Biochemist: The target is a toxin from Rhodospirillales, with this sequence: MTIRLTRRADADLLDIAEYTADRWGDAQADVYTRAFAKAFQRLDENPRMLGSRARDDLGRGYRTLLVEQHLVIYRHRAGTTHIMRVLHQRMNLPLHRLS

The starting minibinder is: HREEIEKLLKEFEKEVKKMKSLGGLFDLWKKVIRKPSQYVEETDAMAVFEIIMLLTEFRKKPATPEIKEEFIKKGIAILRKVFR

Predicted starting complex, target first:
Amino acid sequence: MTIRLTRRADADLLDIAEYTADRWGDAQADVYTRAFAKAFQRLDENPRMLGSRARDDLGRGYRTLLVEQHLVIYRHRAGTTHIMRVLHQRMNLPLHRLS
Amino acid sequence: HREEIEKLLKEFEKEVKKMKSLGGLFDLWKKVIRKPSQYVEETDAMAVFEIIMLLTEFRKKPATPEIKEEFIKKGIAILRKVFR
């Protein structure tokens, strides 16, 4: 897998796993983690995969993909996909720092 | 940076050995690895998934010396890949 996570995206995934495990148990946290891993593998294969949406309003080249109630916010440049954030879908994206 | 990384790994080991319960492993990782370190701007996604799976598995295990040693060994292996 050649996908890179910003420090903020790294923190986002850790927080999701911890919250999910605390709220619904370790098995559900494993389900979410595997779902994110599968989605990231698909993005590595095709950054414009089905379900991905262009979000140039968030910044040039930004795209989103919905995975397990969270928006994976990313951009692809120079042959590498960079995950900028993983935020719950109810969050106001314009109010959050993305990079 | 090698000397600083080895100091971080020793602090990680020291903090894990002090734990009375592994239920706080996510907080420990944030306190020791994520918060004080500024050496990694981006992390490989595979390494982050390995970290999450390790923390999730071990947080529910008893805090025996044998289990702590296993966690430390696996955690250090992941950290060396991240800071390489």
């Amino acid at each position: 897998m050649t996908i890179r996570l910003t420090r903020r995206a790294d923190a986002d995934l850790l927080d999701i796993a911890e919250y999910t495990a605390d709220r619904w148990g370790d098995a559900q946290a494993d389900v979410y983690t595997r779902a994110f891993a599968k989605a990231f593998q698909r993005l590595d294969e095709n950054p414009r995969m089905l379900g991905s949406r262009a979000r140039d309003d968030l910044g040039r080249g930004y795209r989103t993909l919905l995975v397990e109630q969270h928006l994976v916010i990313y951009r692809h440049r120079a042959g590498t996909t960079h995950i900028m954030r993983v935020l719950h879908q109810r969050m106001n994206l314009p109010l959050h720092r993305l990079s | 940076h090698r000397e600083e990384i080895e100091k971080l790994l020793k602090e990680f080991e020291k903090e894990v050995k002090k734990m009375k319960s592994l239920g706080g492993l996510f907080d420990l990782w944030k306190k020791v690895i994520r918060k004080p370190s500024q050496y990694v701007e981006e992390t490989d996604a595979m390494a982050v998934f390995e970290i999450i799976m390790l923390l999730t598995e071990f947080r529910k295990k008893p805090a025996t010396p044998e289990i702590k040693e296993e966690f430390i060994k696996k955690g250090i292996a992941i950290l060396r890949k991240v800071f390489r």

Structural biologist: The structures and binding changes all come from a model's prediction of each variant's interface, not from measurement.

Biochemist: The first trial changes the binder's Phe49 to Leu. What happens?

Structural biologist: Phe49, in helix 3, rests against the target's Phe36, Ala37 and Phe40. With leucine, the design is predicted to bind more tightly. Leu49 keeps those partners and adds target Thr33, while binder Ala45 reaches target Phe40 and binder Thr43 gains a hydrogen bond to target Asp10. A smaller hydrophobic side chain may let the surfaces settle together. This variant becomes the parent sequence, on which the next mutation is made.

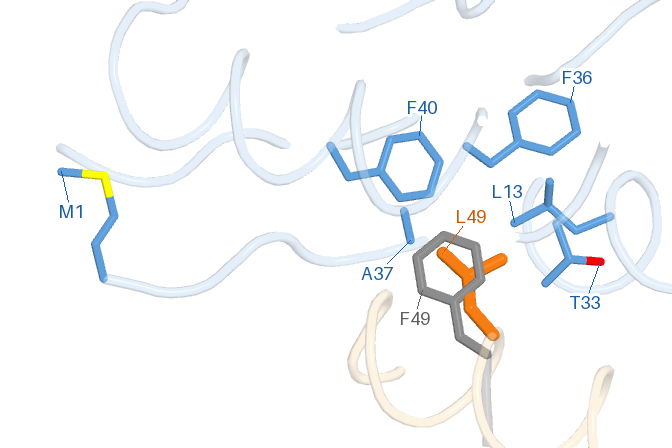
Binder Phe49 to Leu, with the old side chain gray, the new one orange, and target residues including Thr33, Phe36, Ala37 and Phe40 blue. Here and below, any dashes link polar atoms that lie close in one sampled model; only those that persist from model to model count as bonds in the text.

Biochemist: What about Ala45 to Tyr, in the same helix?

Structural biologist: Ala45 nestles among the target's Ile3, Leu5 and Phe40, and its backbone hydrogen-bonds to that of Ile3. Predicted affinity falls sharply. Tyrosine touches the same residues but loses the hydrogen bond, probably because its ring forces the backbones apart. Alanine stays.

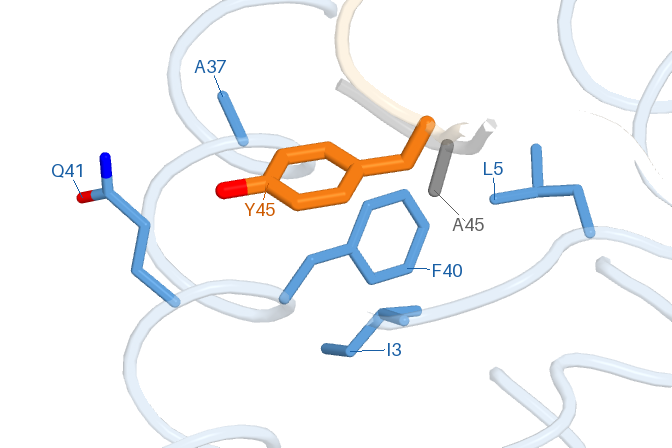
Binder Ala45 to Tyr, beside target Ile3, Leu5 and Phe40.

Biochemist: How does Leu49 to Met compare with the parent sequence?

Structural biologist: Leu49 contacts the target's Thr33, Phe36, Ala37 and Phe40, and predicted binding is about the same after the swap. Methionine keeps Ala37 and Phe40, trading the others for target Leu13. This hydrophobic patch seems to accept either medium-sized side chain. Leucine is retained.

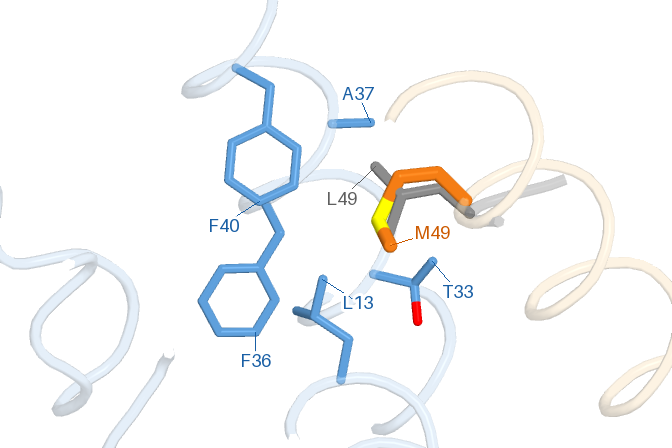
Binder Leu49 to Met, with target Leu13, Thr33, Phe36, Ala37 and Phe40.

Biochemist: In helix 2, Arg34 to Glu reverses a charge. What follows?

Structural biologist: Arg34 touches target Ala11 and has a backbone hydrogen bond with target Arg7. The variant is predicted to bind better. Glu34 itself only grazes Arg7, but binder Ile33 now hydrogen-bonds to that arginine and binder Thr43 leans against it. Removing a positive charge near Arg7 may help it settle against the binder. Glu34 joins the parent sequence.

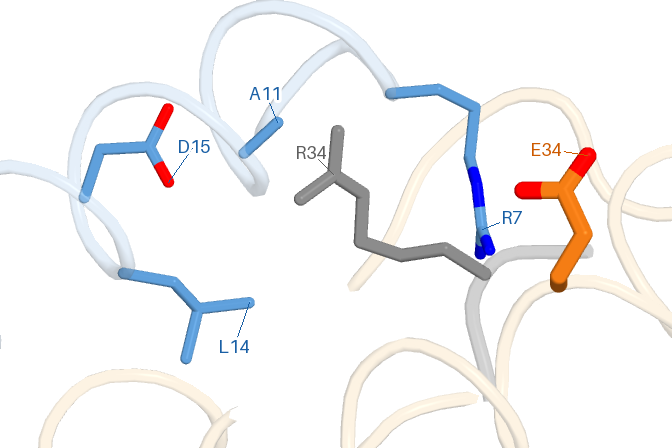
Binder Arg34 to Glu, near target Arg7, Ala11, Leu14 and Asp15.

Biochemist: With Glu34 in place, what does Ala45 to Tyr do?

Structural biologist: Alanine still has its backbone bond to target Ile3 and its contacts with Ile3, Leu5 and Phe40. The mutant is predicted to bind far more weakly. Tyrosine loses both the bond and the Leu5 contact, which again suggests too little room. It is dropped.

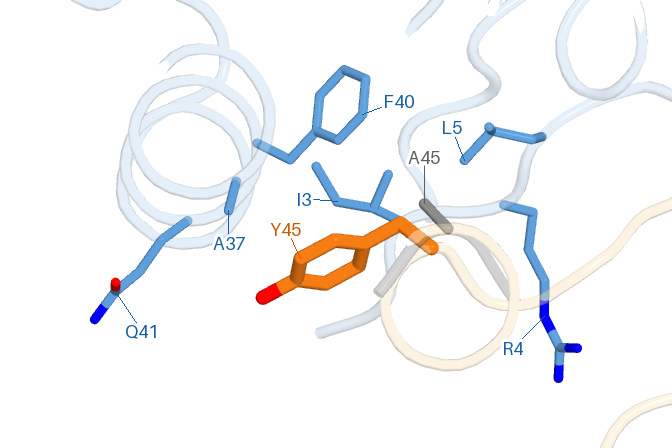
Binder Ala45 to Tyr, with target Ile3, Arg4, Leu5 and Phe40.

Biochemist: And Ser37 to His, in the loop after helix 2?

Structural biologist: Ser37 makes only glancing contact with target Arg7. Predicted binding is essentially unchanged. Histidine lies against the target's Arg7 and Asp10 and hydrogen-bonds to Asp10, but binder Ile33 and Thr43 lose their hold on Arg7. The gains and losses may cancel, and serine stays.

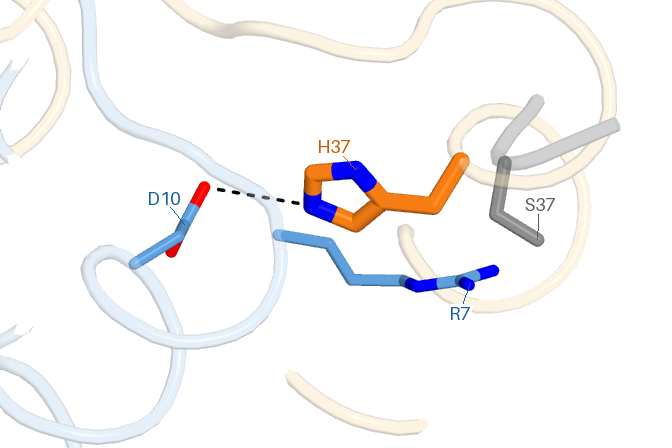
Binder Ser37 to His, beside target Arg7 and Asp10.

Biochemist: What does Arg84 to Gln do at the binder's C-terminus?

Structural biologist: Arg84 has a backbone hydrogen bond with target Arg4. Predicted affinity holds steady. Glutamine makes the same bond, so the side chain probably matters little here. The mutation is not carried forward.

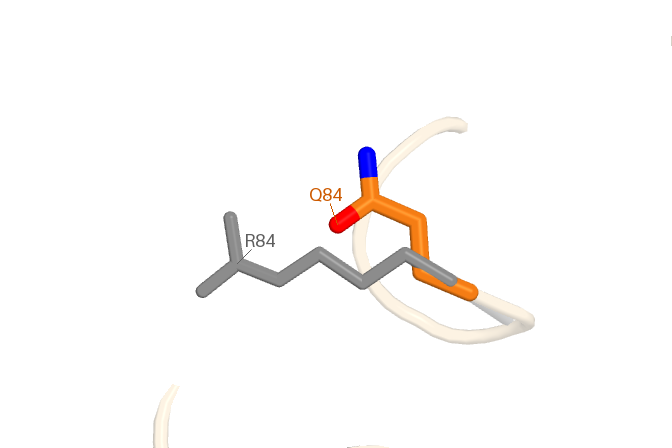
Binder Arg84 to Gln, with no target residue close enough to be drawn.

Biochemist: How does Arg59 to Lys fare, in helix 3?

Structural biologist: Arg59 forms salt bridges with the target's Asp22 and Asp26. The lysine variant is predicted to bind about as well. It bridges only to Asp26, so a positive charge near this acidic patch may be enough. The parent sequence keeps arginine.

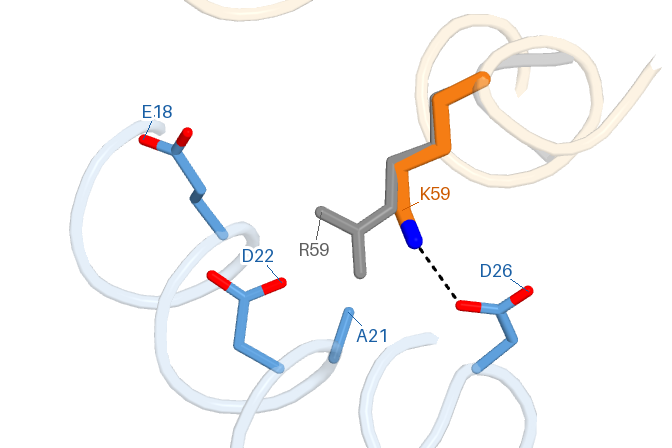
Binder Arg59 to Lys, near target Glu18, Ala21, Asp22 and Asp26.

Biochemist: And Thr56 to Ile, a turn earlier in that helix?

Structural biologist: Thr56 sits against target Asp26. There is no real change in predicted binding. Isoleucine also reaches target Ala29, but binder Ile52 loses touch with target Ala17, perhaps offsetting the added contact. Threonine remains.

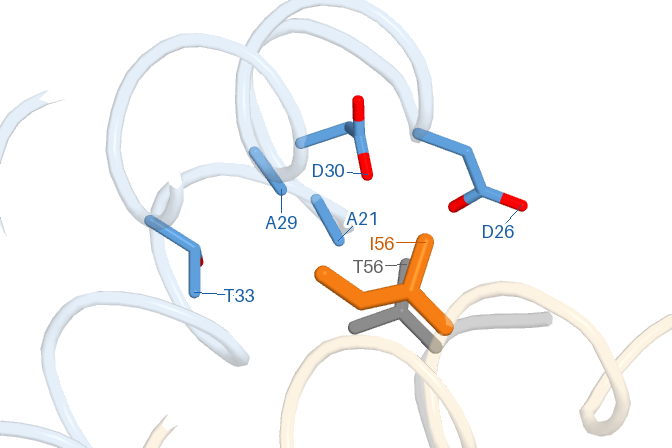
Binder Thr56 to Ile, with target Asp26, Ala29 and Asp30.

Biochemist: What comes of Ile33 to Leu, in helix 2?

Structural biologist: Ile33 hydrogen-bonds through its backbone to target Arg7. Predicted affinity stays about level. Leucine preserves the bond, as one might expect of a main-chain interaction, and a few contacts shift elsewhere. Isoleucine is kept.

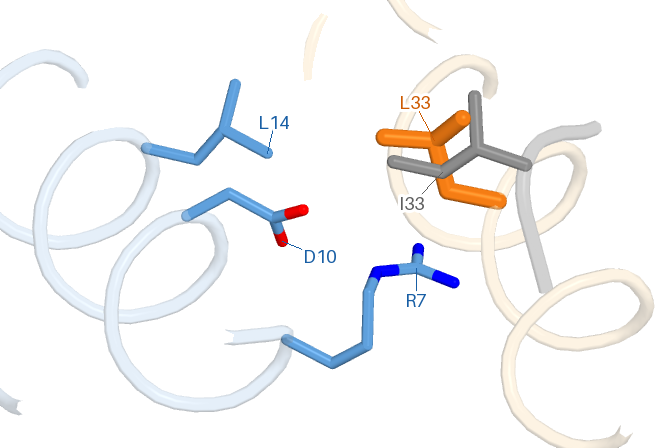
Binder Ile33 to Leu, near target Arg7, Asp10 and Leu14.

Biochemist: In the loop before helix 3, Glu42 to Arg reverses a charge. What follows?

Structural biologist: Glu42 lies against Arg4, Leu5 and His82 on the target's strands, with a backbone hydrogen bond to Arg4 and another hydrogen bond to His82. Predicted binding is greatly reduced. Arg42 merely brushes Arg4, and neighboring binder Thr43 loses its contacts with target Arg7 and Asp10. Repulsion from Arg4 probably helps dislodge the loop. Glutamate stays.

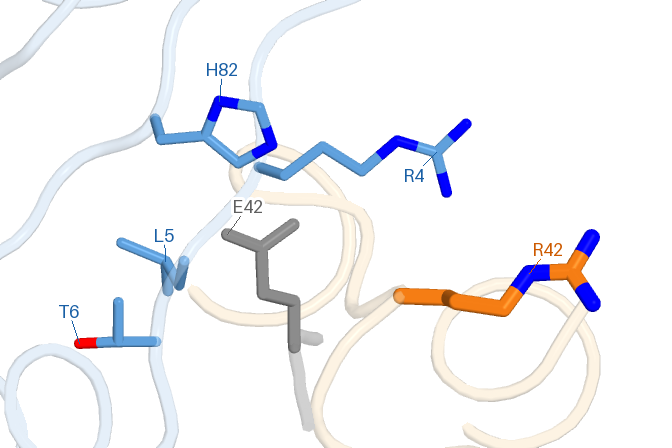
Binder Glu42 to Arg, beside target Arg4, Leu5, Thr6 and His82.

Biochemist: What happens with Ala45 to Asp?

Structural biologist: Alanine's methyl group sits among the target's Ile3, Leu5 and Phe40, next to the backbone bond with Ile3. This variant is predicted to bind much worse. Aspartate holds on to Ile3, bond included, but loses Leu5 and Phe40. The bond alone therefore seems insufficient, and placing a charge among hydrophobic residues is likely costly. The parent sequence stands.

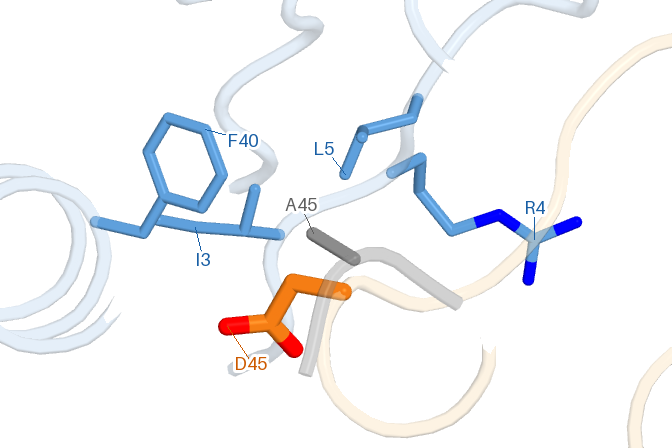
Binder Ala45 to Asp, with target Ile3, Arg4, Leu5 and Phe40.

Biochemist: How about Trp29 to Val, in helix 2?

Structural biologist: Trp29 leans on target Leu14. With valine, predicted affinity rises. Val29 has no consistent target contact, but binder Leu49 reaches target Leu13, and binder Val40 and Thr56 gain hydrogen bonds to target Arg7 and Asp30, respectively. Other contacts go, including binder Phe26 with Leu14. Losing the bulky ring may let the helices seat differently, though the contacts don't clearly explain the result. Val29 enters the parent sequence.

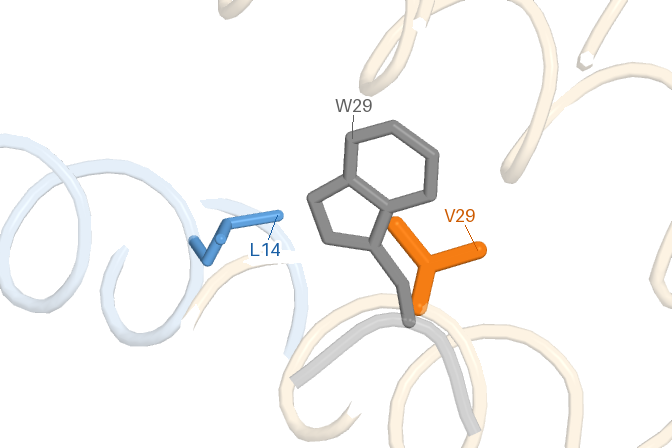
Binder Trp29 to Val, beside target Leu14.

Biochemist: With Val29 in place, what does Ala45 to Tyr do?

Structural biologist: Ala45 still meets the target's Ile3, Leu5 and Phe40, with its backbone bonded to Ile3. Once more, predicted affinity falls steeply. Tyrosine keeps those neighbors but loses the bond, and binder Met46 parts from target Ala37. The same result in three backgrounds points to a local limit on size. Alanine is retained.

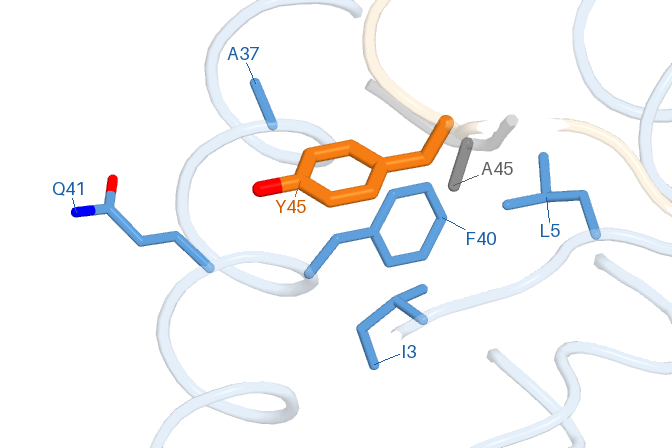
Binder Ala45 to Tyr, among target Ile3, Leu5, Ala37, Phe40 and Gln41.

Biochemist: What is the effect of Thr56 to Val?

Structural biologist: Thr56 now touches target Asp26 and hydrogen-bonds to target Asp30. Predicted binding is much the same. Valine, lacking a hydroxyl, gives up that bond but keeps Asp26 and adds target Ala29. As with isoleucine, a nonpolar branched side chain appears to serve equally well. Threonine stays.

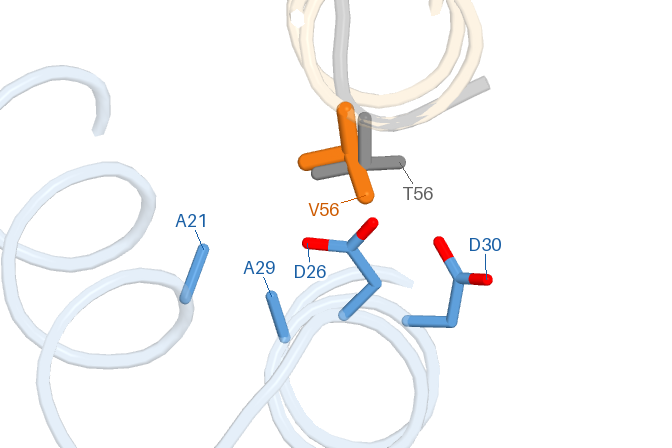
Binder Thr56 to Val, near target Ala21, Asp26, Ala29 and Asp30.

Biochemist: And Asp27 to Asn, in helix 2?

Structural biologist: Asp27 sits close to another negative charge, the target's Glu18. The mutant is predicted to bind about as tightly as the parent sequence. Asparagine removes the like-charge pairing but finds no steady partner. Perhaps the repulsion is mild, with binder Lys30 already bridging to Glu18. Aspartate remains.

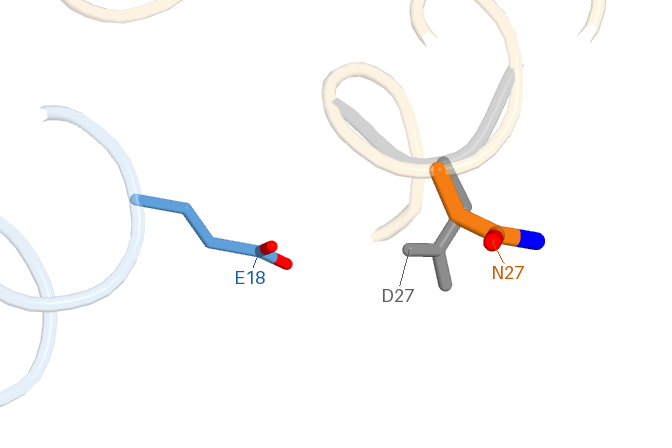
Binder Asp27 to Asn, beside target Glu18.

Biochemist: What does Leu49 to Trp do?

Structural biologist: Leu49 now fits among the target's Leu13, Thr33, Phe36, Ala37 and Phe40. With tryptophan, the design is predicted to bind far more weakly. The ring touches all the same residues, but binder Met46 loses target Ala37 and Phe40, and binder Val48 loses target Asp10. Its bulk probably props the helix away, consistent with the earlier preference for leucine over phenylalanine. Leucine is kept.

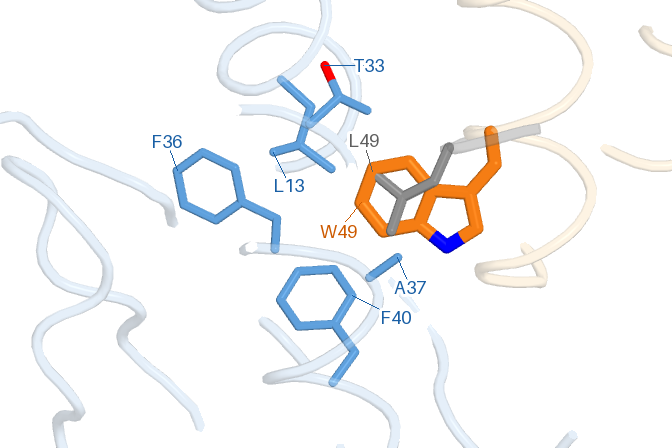
Binder Leu49 to Trp, among target Leu13, Thr33, Phe36, Ala37 and Phe40.

Biochemist: How does Thr43 to Val fare, in the loop before helix 3?

Structural biologist: Thr43 pairs its backbone with that of target Leu5, touches target Arg7 and hydrogen-bonds to target Asp10. Predicted affinity hardly moves. Valine keeps the backbone pairing and lies against all three residues, which suggests the hydroxyl is dispensable. The mutation is not adopted.

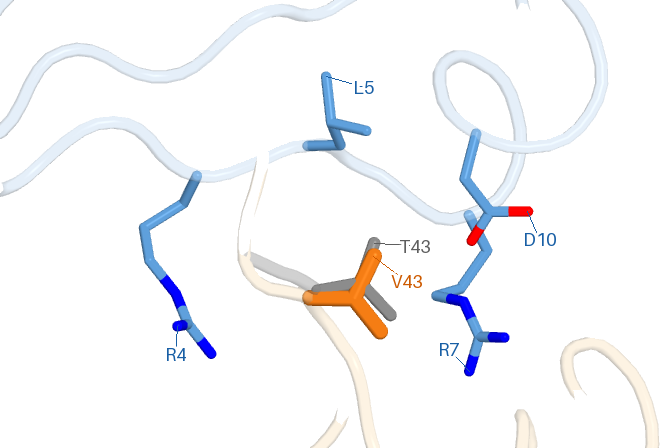
Binder Thr43 to Val, with target Arg4, Leu5, Arg7 and Asp10.

Biochemist: Which design comes out best overall?

Structural biologist: The one carrying Phe49 to Leu, Arg34 to Glu and Trp29 to Val. It is predicted to bind far more tightly than the starting design, and its interface is modelled with confidence. Its sequence is: HREEIEKLLKEFEKEVKKMKSLGGLFDLVKKVIEKPSQYVEETDAMAVLEIIMLLTEFRKKPATPEIKEEFIKKGIAILRKVFR

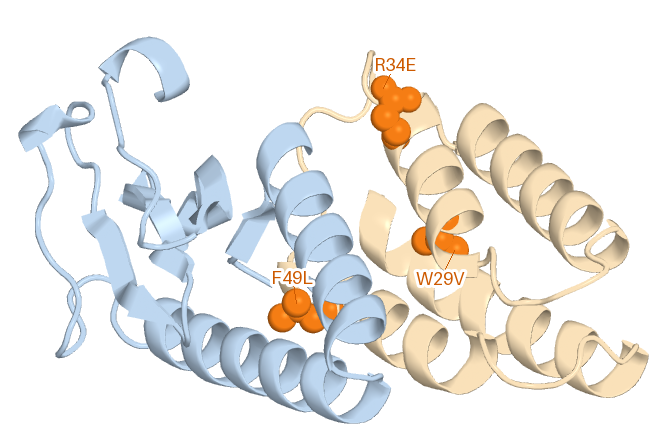
The whole final complex, with the target pale blue, the binder pale orange, and the changed side chains Val29, Glu34 and Leu49 as orange spheres.

Biochemist: So what does this target want from a binder?

Structural biologist: The predictions favor a close fit of modestly sized hydrophobic side chains along helix 3. Binder position 45 is best small and nonpolar: alanine fits among target Ile3, Leu5 and Phe40 while allowing the backbones to pair. Position 49 suits leucine or methionine against the target helix bearing Ala37 and Phe40. Binder Met46, Val48, Ile52 and Met53 extend this surface, though no trial varies them.

The preceding loop does best lying along the target's strand, with binder Glu42 beside target Arg4 and His82, and threonine or valine at binder position 43 pairing its backbone with target Leu5. In helix 2, the predictions prefer valine to tryptophan at 29 and glutamate to arginine at 34, although neither new residue makes much contact itself.

Positive side chains meet the target's acidic patches in the modelled complex: binder Lys30 faces target Asp15 and Glu18, and arginine or lysine at binder position 59 faces target Asp26. Binder positions 27, 33, 37, 56 and 84 tolerate the mutations tried. What the predictions disfavor in the binder is bulk or negative charge at 45, an aromatic ring at 49, especially tryptophan, and arginine at 42 or 34, near the target's own Arg4 and Arg7.